Target, a glycosyl transferase family 28 C-terminal domain-containing protein from Pseudomonadota: MIFLTLGTQLPFDRLVQALDDVAKDLNETIYGQIGHGTYKPANFEADALLTPTEFSKRFEEARVIVGHAGIGTILSGIQAQKPLVLMARQAKHGEHRNDHQLATVSQVRKIDGVYIVEGADDLRSVLKSTELNPMQNAASKSRENLVTSLRNEIWEGRYSV

Starting design, a 63-residue minibinder: SIKKEEIIEALAKILQAYQKAEELVGEYGEEAGLTKKEVEETLDDLEIAMFAVFKAYLRVKYN

Folding the sequences together gives this model.
């Protein structure tokens, strides 16, 4: 499932329309949290706002998150270890008061699991991929997996002797 | 290290708190007695603060 989120209430019709165009050619379920924009998607279901519980559920169920380049959305993607497909809001399109999302993109664009898009064509290419990298969690998960493997190995060794 | 993970968690909590403040000020700031100008200025200040904390978060998490 593809989950589109625009953060809170701010419209981002350019992104919603780009994903709606791509949805015509996809067999995968798409669901959107799209705020109060004027563009209404025709090819996927969306709600203006979600409760925190509904948001968390959709976020955890998603194969990939499509969203604006907001710090909160990126943090959620890191914590949930999801691939993030991000479009930055731009002041020149009337999408934000300033260009702070472009600065945010510059901080994350080289991190594994982040995919920056500007329109329907690159969005389509990324979403049709089945091998998107997740944003990696802290090394603590790798350490936890290592400890579990060592514990199992030690226990089995004692039993075999 | 354990201290690295504690720093990451603390910075993430600060970012979540800033995001919540931004949402509430944007939606309810005028009802709470802020002028439209004060709402815009407060949102701008929150974005600046969030970005500074976010850079520190990324630096600690990803080096």
């Amino acid at each position: 499932m593809i989950f589109l989120t625009l953060g809170t209430q701010l419209p981002f019709d350019r992104l919603v329309q780009a994903l709606d165009d791509v949805a015509k050619d996809l067999n995968e379920t798409i669901y959107g949290q799209i705020g109060h924009g004027t563009y209404k998607p025709a090819n996927f279901e969306a709600d203006a706002l979600l409760t925190p519980t509904e948001f968390s559920k959709r976020f955890e169920e998603a194969r990939v998150i499509v969203g604006h380049a907001g710090i909160g959305t990126i943090l959620s993607g890191i914590q949930a270890q999801k691939p993030l497909v991000l479009m930055a809001r731009q002041a020149k399109h009337g999408e934000h008061r300033n260009d702070h999302q472009l600065a945010t993109v510059s901080q994350v664009r080289k991190i594994d699991g982040v995919y920056i898009v500007e329109g329907a064509d690159d969005l389509r290419s990324v979403l049709k991929s089945t091998e998107l990298n997740p944003m990696q969690n802290a090394a603590s998960k790798s350490r936890e997996n290592l400890v579990t493997s060592l514990r199992n190995e030690i226990w089995e060794g004692r039993y075999s002797v | 290290s354990i201290k690295k993970e504690e720093i990451i968690e603390a910075l993430a909590k600060i970012l979540q708190a800033y995001q919540k403040a931004e949402e509430l000020v944007g939606e309810y700031g005028e009802e709470a007695g802020l002028t439209k100008k004060e709402v815009e200025e407060t949102l701008d200040d929150l974005e600046i603060a969030m970005f500074a904390v976010f850079k520190a978060y990324l630096r600690v998490k990803y080096n």

The site comprised two helical stretches of the target, I71 to Q79 and H100 to V108, with nearby loop residues including R97, N98 and I111. Binder helix 1 lay against target G72, L75 and Q79. Binder helix 2 ran from a polar patch around target R97, across the nonpolar surface of I71, I74 and V108, to I78 and I111. All structures and binding outcomes described here were computed, and none was measured. Each step made one mutation in the template, the best binder so far, and was compared with it.

Step 1 introduced E23V in helix 1, where the glutamate had no stable contact with the target. The mutation was predicted to be neutral. The valine only grazed target T8, and a new contact between binder E27 and target Q9 brought no evident benefit.

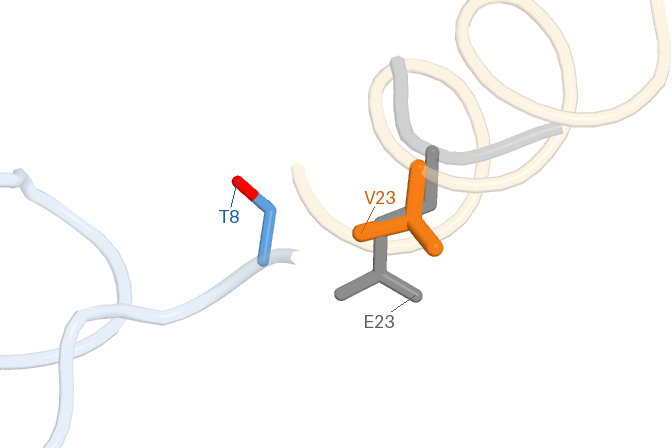
E23V beside target T8, with the old side chain in gray, the new one in orange and target residues in blue, as in all close-ups. The close-ups each come from a single predicted structure, whose polar contacts are dashed; the description keeps to bonds found in a majority of the models.

In step 2, F54V replaced a helix 2 phenylalanine that rested against target I71, I74 and V108. Predicted binding was much weaker. The variant could not be placed reliably on the target, probably because valine is too short to fill the nonpolar space between the two target helices.

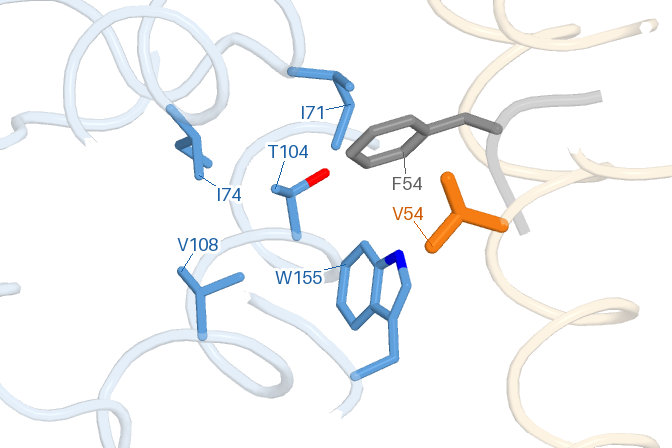
F54V with target I71, I74, T104, V108 and W155.

Step 3 tested E40W at a helix 2 position that only brushed target R97. Predicted affinity was essentially unchanged. Despite its size, the tryptophan made the same marginal contact, suggesting that it found little surface to cover. Binder K61 gained hydrogen bonds to target N137 without apparent advantage.

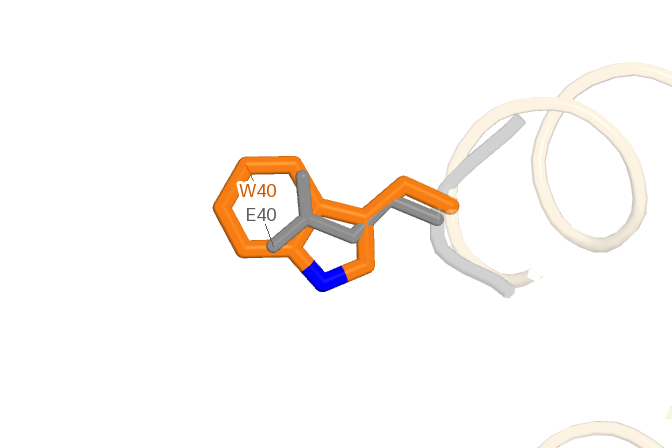
E40W, with no target residue near enough to be drawn.

Binder L58, on helix 2, lay against target Q107 and was mutated in step 4 (L58Y). The predicted effect was negative. The tyrosine met target I111 instead, and the binder shifted. Its E47 and K61 gained hydrogen bonds, but its K55 and Y62 lost their packing against target Q107 and I111, respectively. The ring was apparently too bulky to fit without disturbing its neighbors.

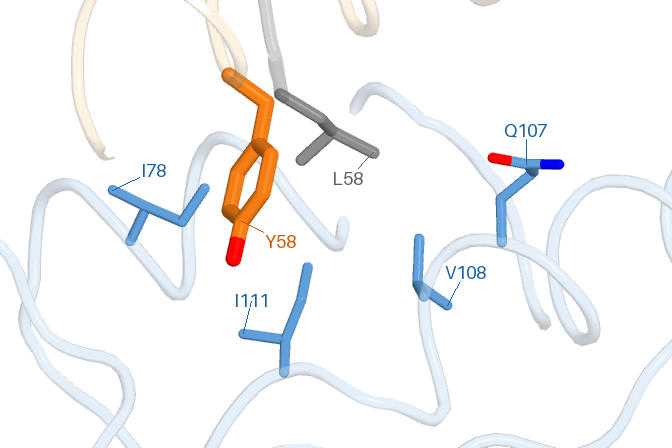
L58Y with target I78, Q107, V108 and I111.

Step 5 made Y57K, exchanging a helix 2 tyrosine that covered target L75. The modelled interaction got weaker, and no dependable binding orientation emerged. A flexible, charged side chain is probably a poor substitute for a broad ring over a leucine.

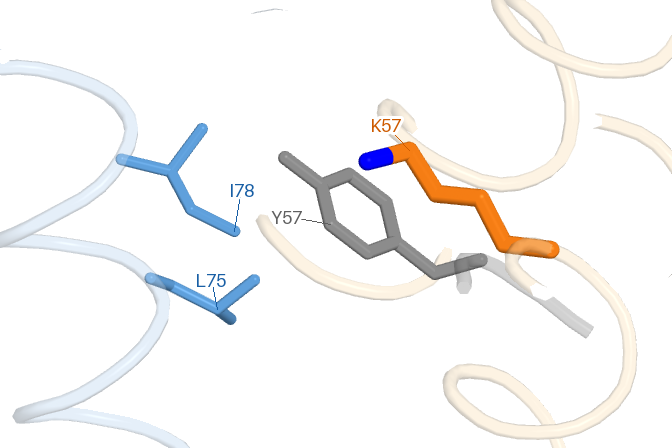
Y57K with target L75 and I78.

In step 6, E5N altered an early helix 1 residue that had no persistent partner on the target. The predicted effect was negligible. The asparagine formed a hydrogen bond to target E153, but such a peripheral bond may offer little over hydrogen bonding to water.

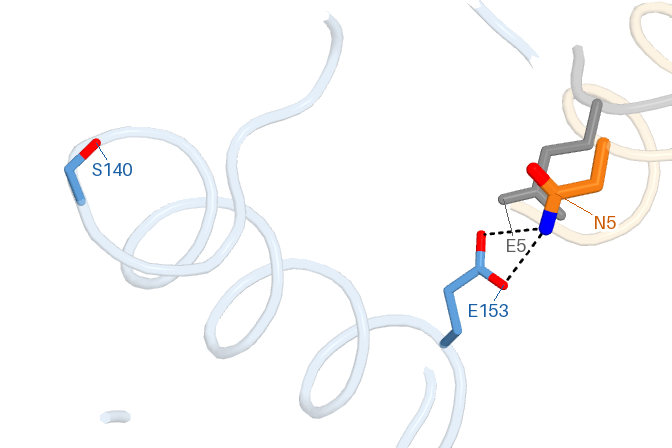
E5N with target S140 and E153.

Step 7 returned to the tyrosine over target L75 with Y57N. Predicted affinity decreased sharply. The bound arrangement was uncertain, but a short polar amide would be expected to leave the target leucine largely uncovered.

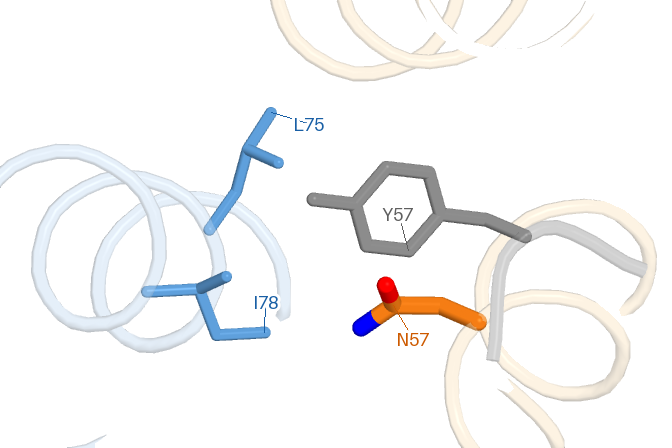
Y57N, overlaid on the template's pose, with target L75 and I78.

Step 8, K55A, shortened a helix 2 lysine that lay along target Q107. This was predicted to be strongly deleterious, and the model gave no trustworthy complex. The lysine's long hydrocarbon stem may provide packing that alanine cannot, although this one contact hardly explains so large a loss.

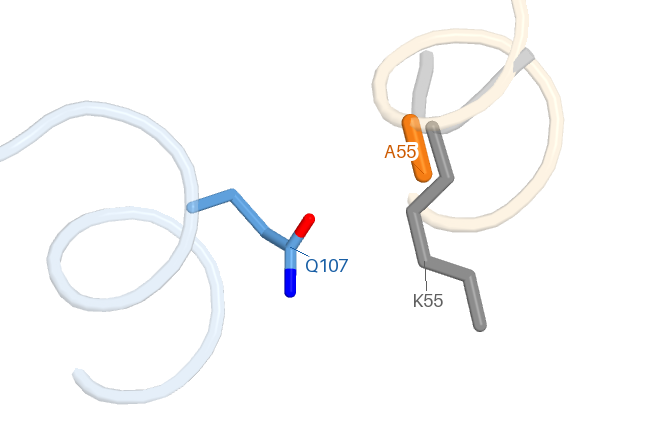
K55A, overlaid on the template's pose, with target Q107.

In step 9, L58R put a charged residue in place of the leucine adjoining target Q107. The modelled interaction became far weaker. No reliable placement was obtained, plausibly because the guanidinium group was poorly accommodated near the nonpolar target residues I78, V108 and I111.

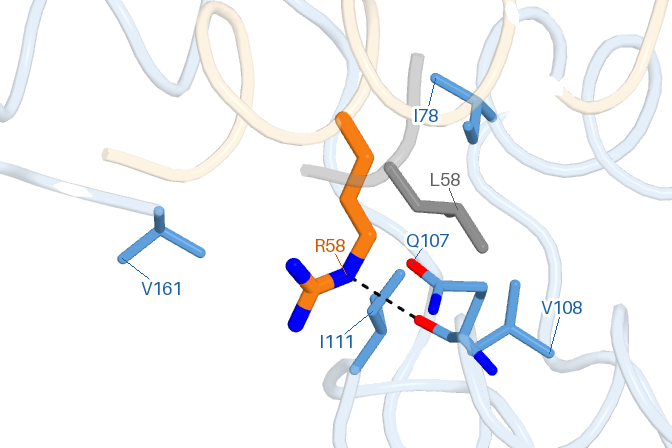
L58R with target I78, Q107, V108, I111 and V161.

Step 10 examined L43F at a helix 2 leucine in contact with target R97. Predicted binding stayed about the same. The phenylalanine kept no consistent contact with the target, which suggested that the leucine's packing had contributed little.

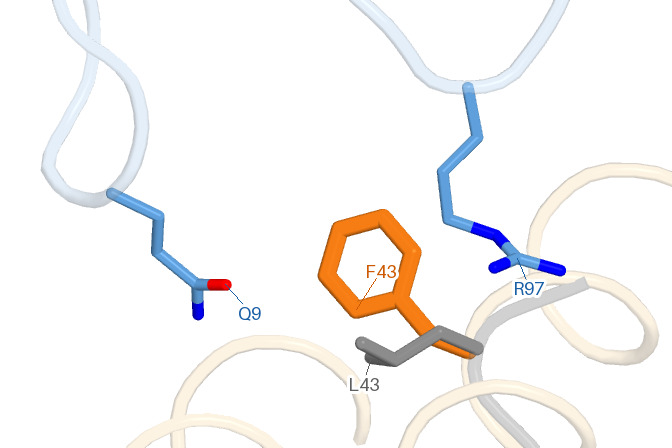
L43F with target Q9 and R97.

Step 11 applied L15V to a helix 1 leucine that sat against target L75. The mutation was predicted to be beneficial, and this variant replaced the starting design as the template. The valine still reached target L75, while binder Y57 gained a contact with target I78. The smaller side chain may have let the binder settle more closely around that target helix.

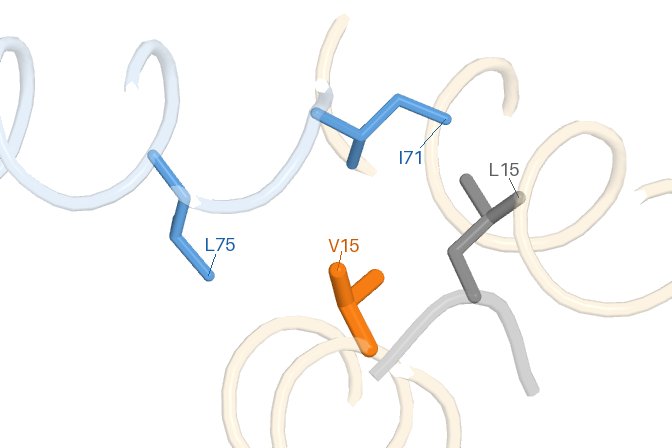
L15V with target I71 and L75.

In step 12, L58N was made in the new template, where the leucine still leaned on target Q107. The predicted effect was strongly negative. The asparagine only skimmed target Q107, V108 and I111. Binder Q19 picked up a contact with target G72, but binder Y62 lost its hydrogen bond to the backbone of target Q136. Together with L58Y and L58R, this pointed to a need for a medium-sized nonpolar residue.

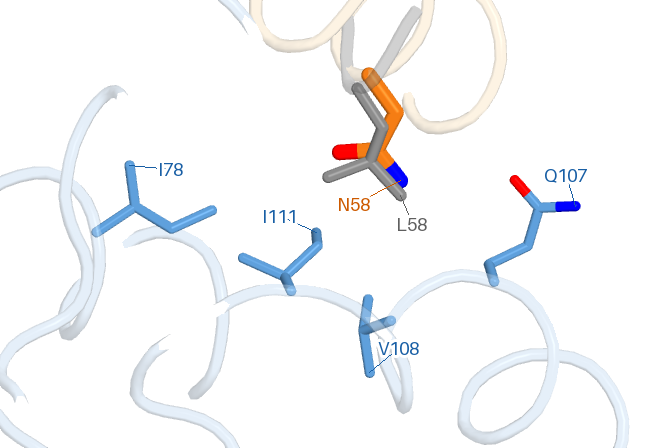
L58N with target I78, Q107, V108 and I111.

Step 13 tested E23H, at a glutamate that in this template lightly touched target T8. Predicted affinity decreased. The histidine made no lasting contact with the target. Since the original contact was so slight and valine had been tolerated here, the contacts offered no clear explanation.

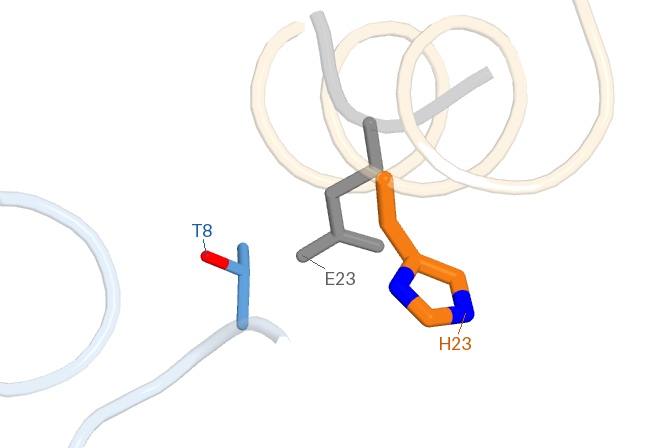
E23H with target T8.

Step 14, Y62Q, changed a tyrosine near the end of helix 2 that packed against target I78, I111 and Q136 and hydrogen-bonded to the Q136 backbone. Predicted binding was weaker. The glutamine retained only a glancing contact with target I111, suggesting that the ring was needed both to cover the isoleucines and to position the hydrogen bond.

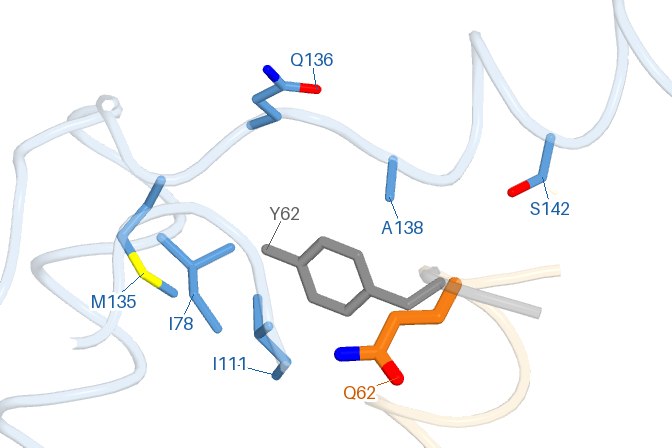
Y62Q with target I78, I111, M135, Q136, A138 and S142.

Binder F51, on helix 2, contacted target I71, A103 and Q107 and was mutated in step 15 (F51W). The change was predicted to be deleterious. The tryptophan met target I71, T104 and Q107, and the binder moved. Binder K55 formed a salt bridge with target E153, binder F54 traded target V108 for L75, and binder K55 and L58 both left target Q107. The larger ring seemed to push helix 2 away from a better fit.

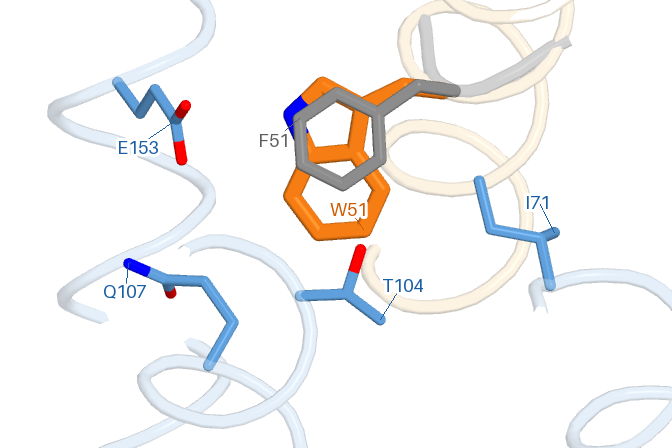
F51W with target I71, T104, Q107 and E153, the template being overlaid on the variant's pose.

Step 16 introduced Y57Q at the tyrosine that now spanned target L75 and I78. Predicted affinity fell steeply, and the binder's position was left unresolved. All three polar replacements here had fared worse than tyrosine, consistent with a need for its flat aromatic surface. Lysine may have cost least because its longer hydrocarbon segment partly substituted for the ring.

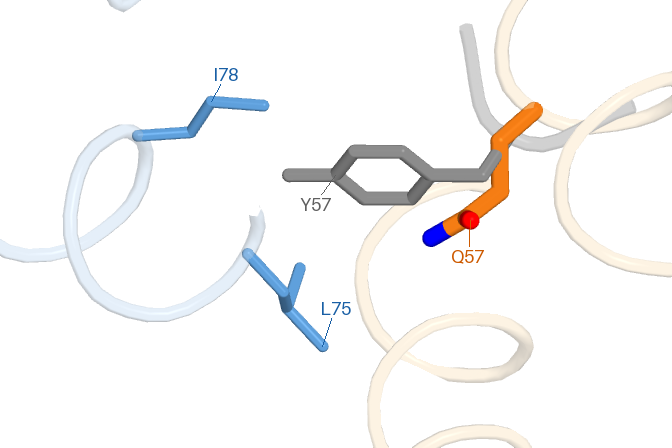
Y57Q, overlaid on the template's pose, with target L75 and I78.

In step 17, K4R exchanged a helix 1 lysine that had no regular contact with the target. The modelled interaction was about as strong as before. The arginine likewise found no stable partner, as might be expected for a charge-preserving mutation outside the interface.

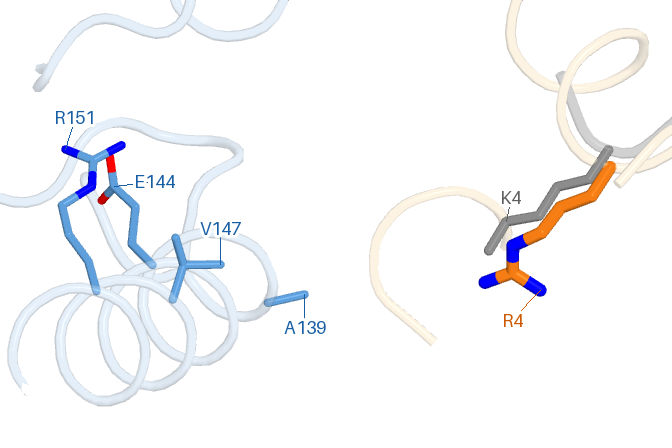
K4R with target A139, E144, V147 and R151.

Step 18 made M50Q at a helix 2 methionine resting on target I71. Predicted affinity increased, and the mutation was carried forward. The glutamine kept the contact with target I71. Binder Q19 gained packing against target G72, while binder Y62 lost its hydrogen bond to target Q136. Both changes had also accompanied L58N, so they did not account for the gain. Glutamine may suit a partly exposed position, with its stem on the isoleucine and its amide in water.

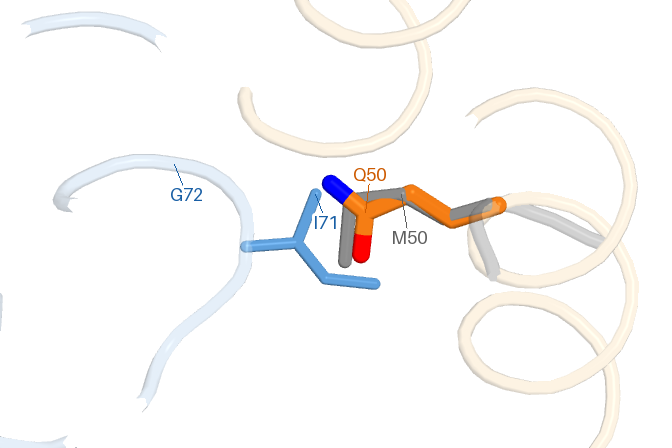
M50Q with target I71 and G72, the previous template being overlaid on the variant's pose.

The best design overall carried L15V and M50Q. Its interface was modelled with confidence, and its predicted binding was much stronger than that of the starting design.

Final design: SIKKEEIIEALAKIVQAYQKAEELVGEYGEEAGLTKKEVEETLDDLEIAQFAVFKAYLRVKYN

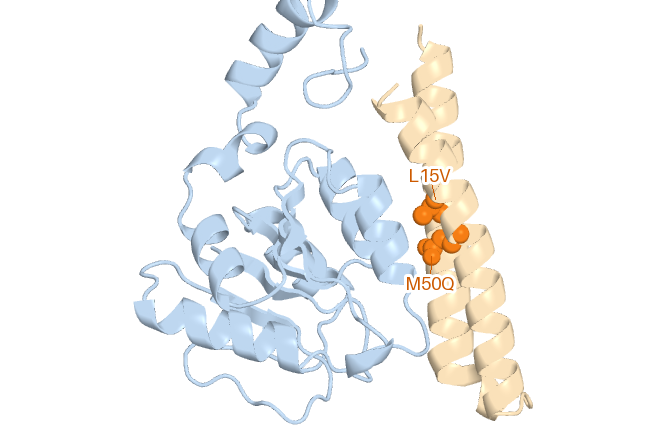
The final complex, with the target in pale blue, the binder in pale orange and the side chains changed by L15V and M50Q as orange spheres.

Taken together, the predictions favored a binder whose helix 2 presented a closely fitted, largely nonpolar face. This meant phenylalanine at position 54 over target I71, I74 and V108, phenylalanine at 51 over target I71, A103 and Q107, and tyrosines at 57 and 62 covering target L75, I78 and I111. Beside target Q107, the preferred residues were a long lysine at 55 and a medium-sized leucine at 58. Valine was favored over leucine at 15, and glutamine over methionine at 50. In the polar part of the modelled interface, binder D44 and E47 formed salt bridges with target R97 and hydrogen bonds with target N98, and binder Q16 bonded to target Q79, although these three positions were never varied.

The predictions argued against shortening binder F54 or K55, placing larger rings at 51 or 58, substituting nonaromatic polar or charged residues at 57, 58 or 62, and introducing histidine at 23. Positions 4, 5, 40 and 43 each tolerated the one mutation tried. Preserving the fit of the central side chains mattered more to predicted binding than adding hydrogen bonds or salt bridges at the rim.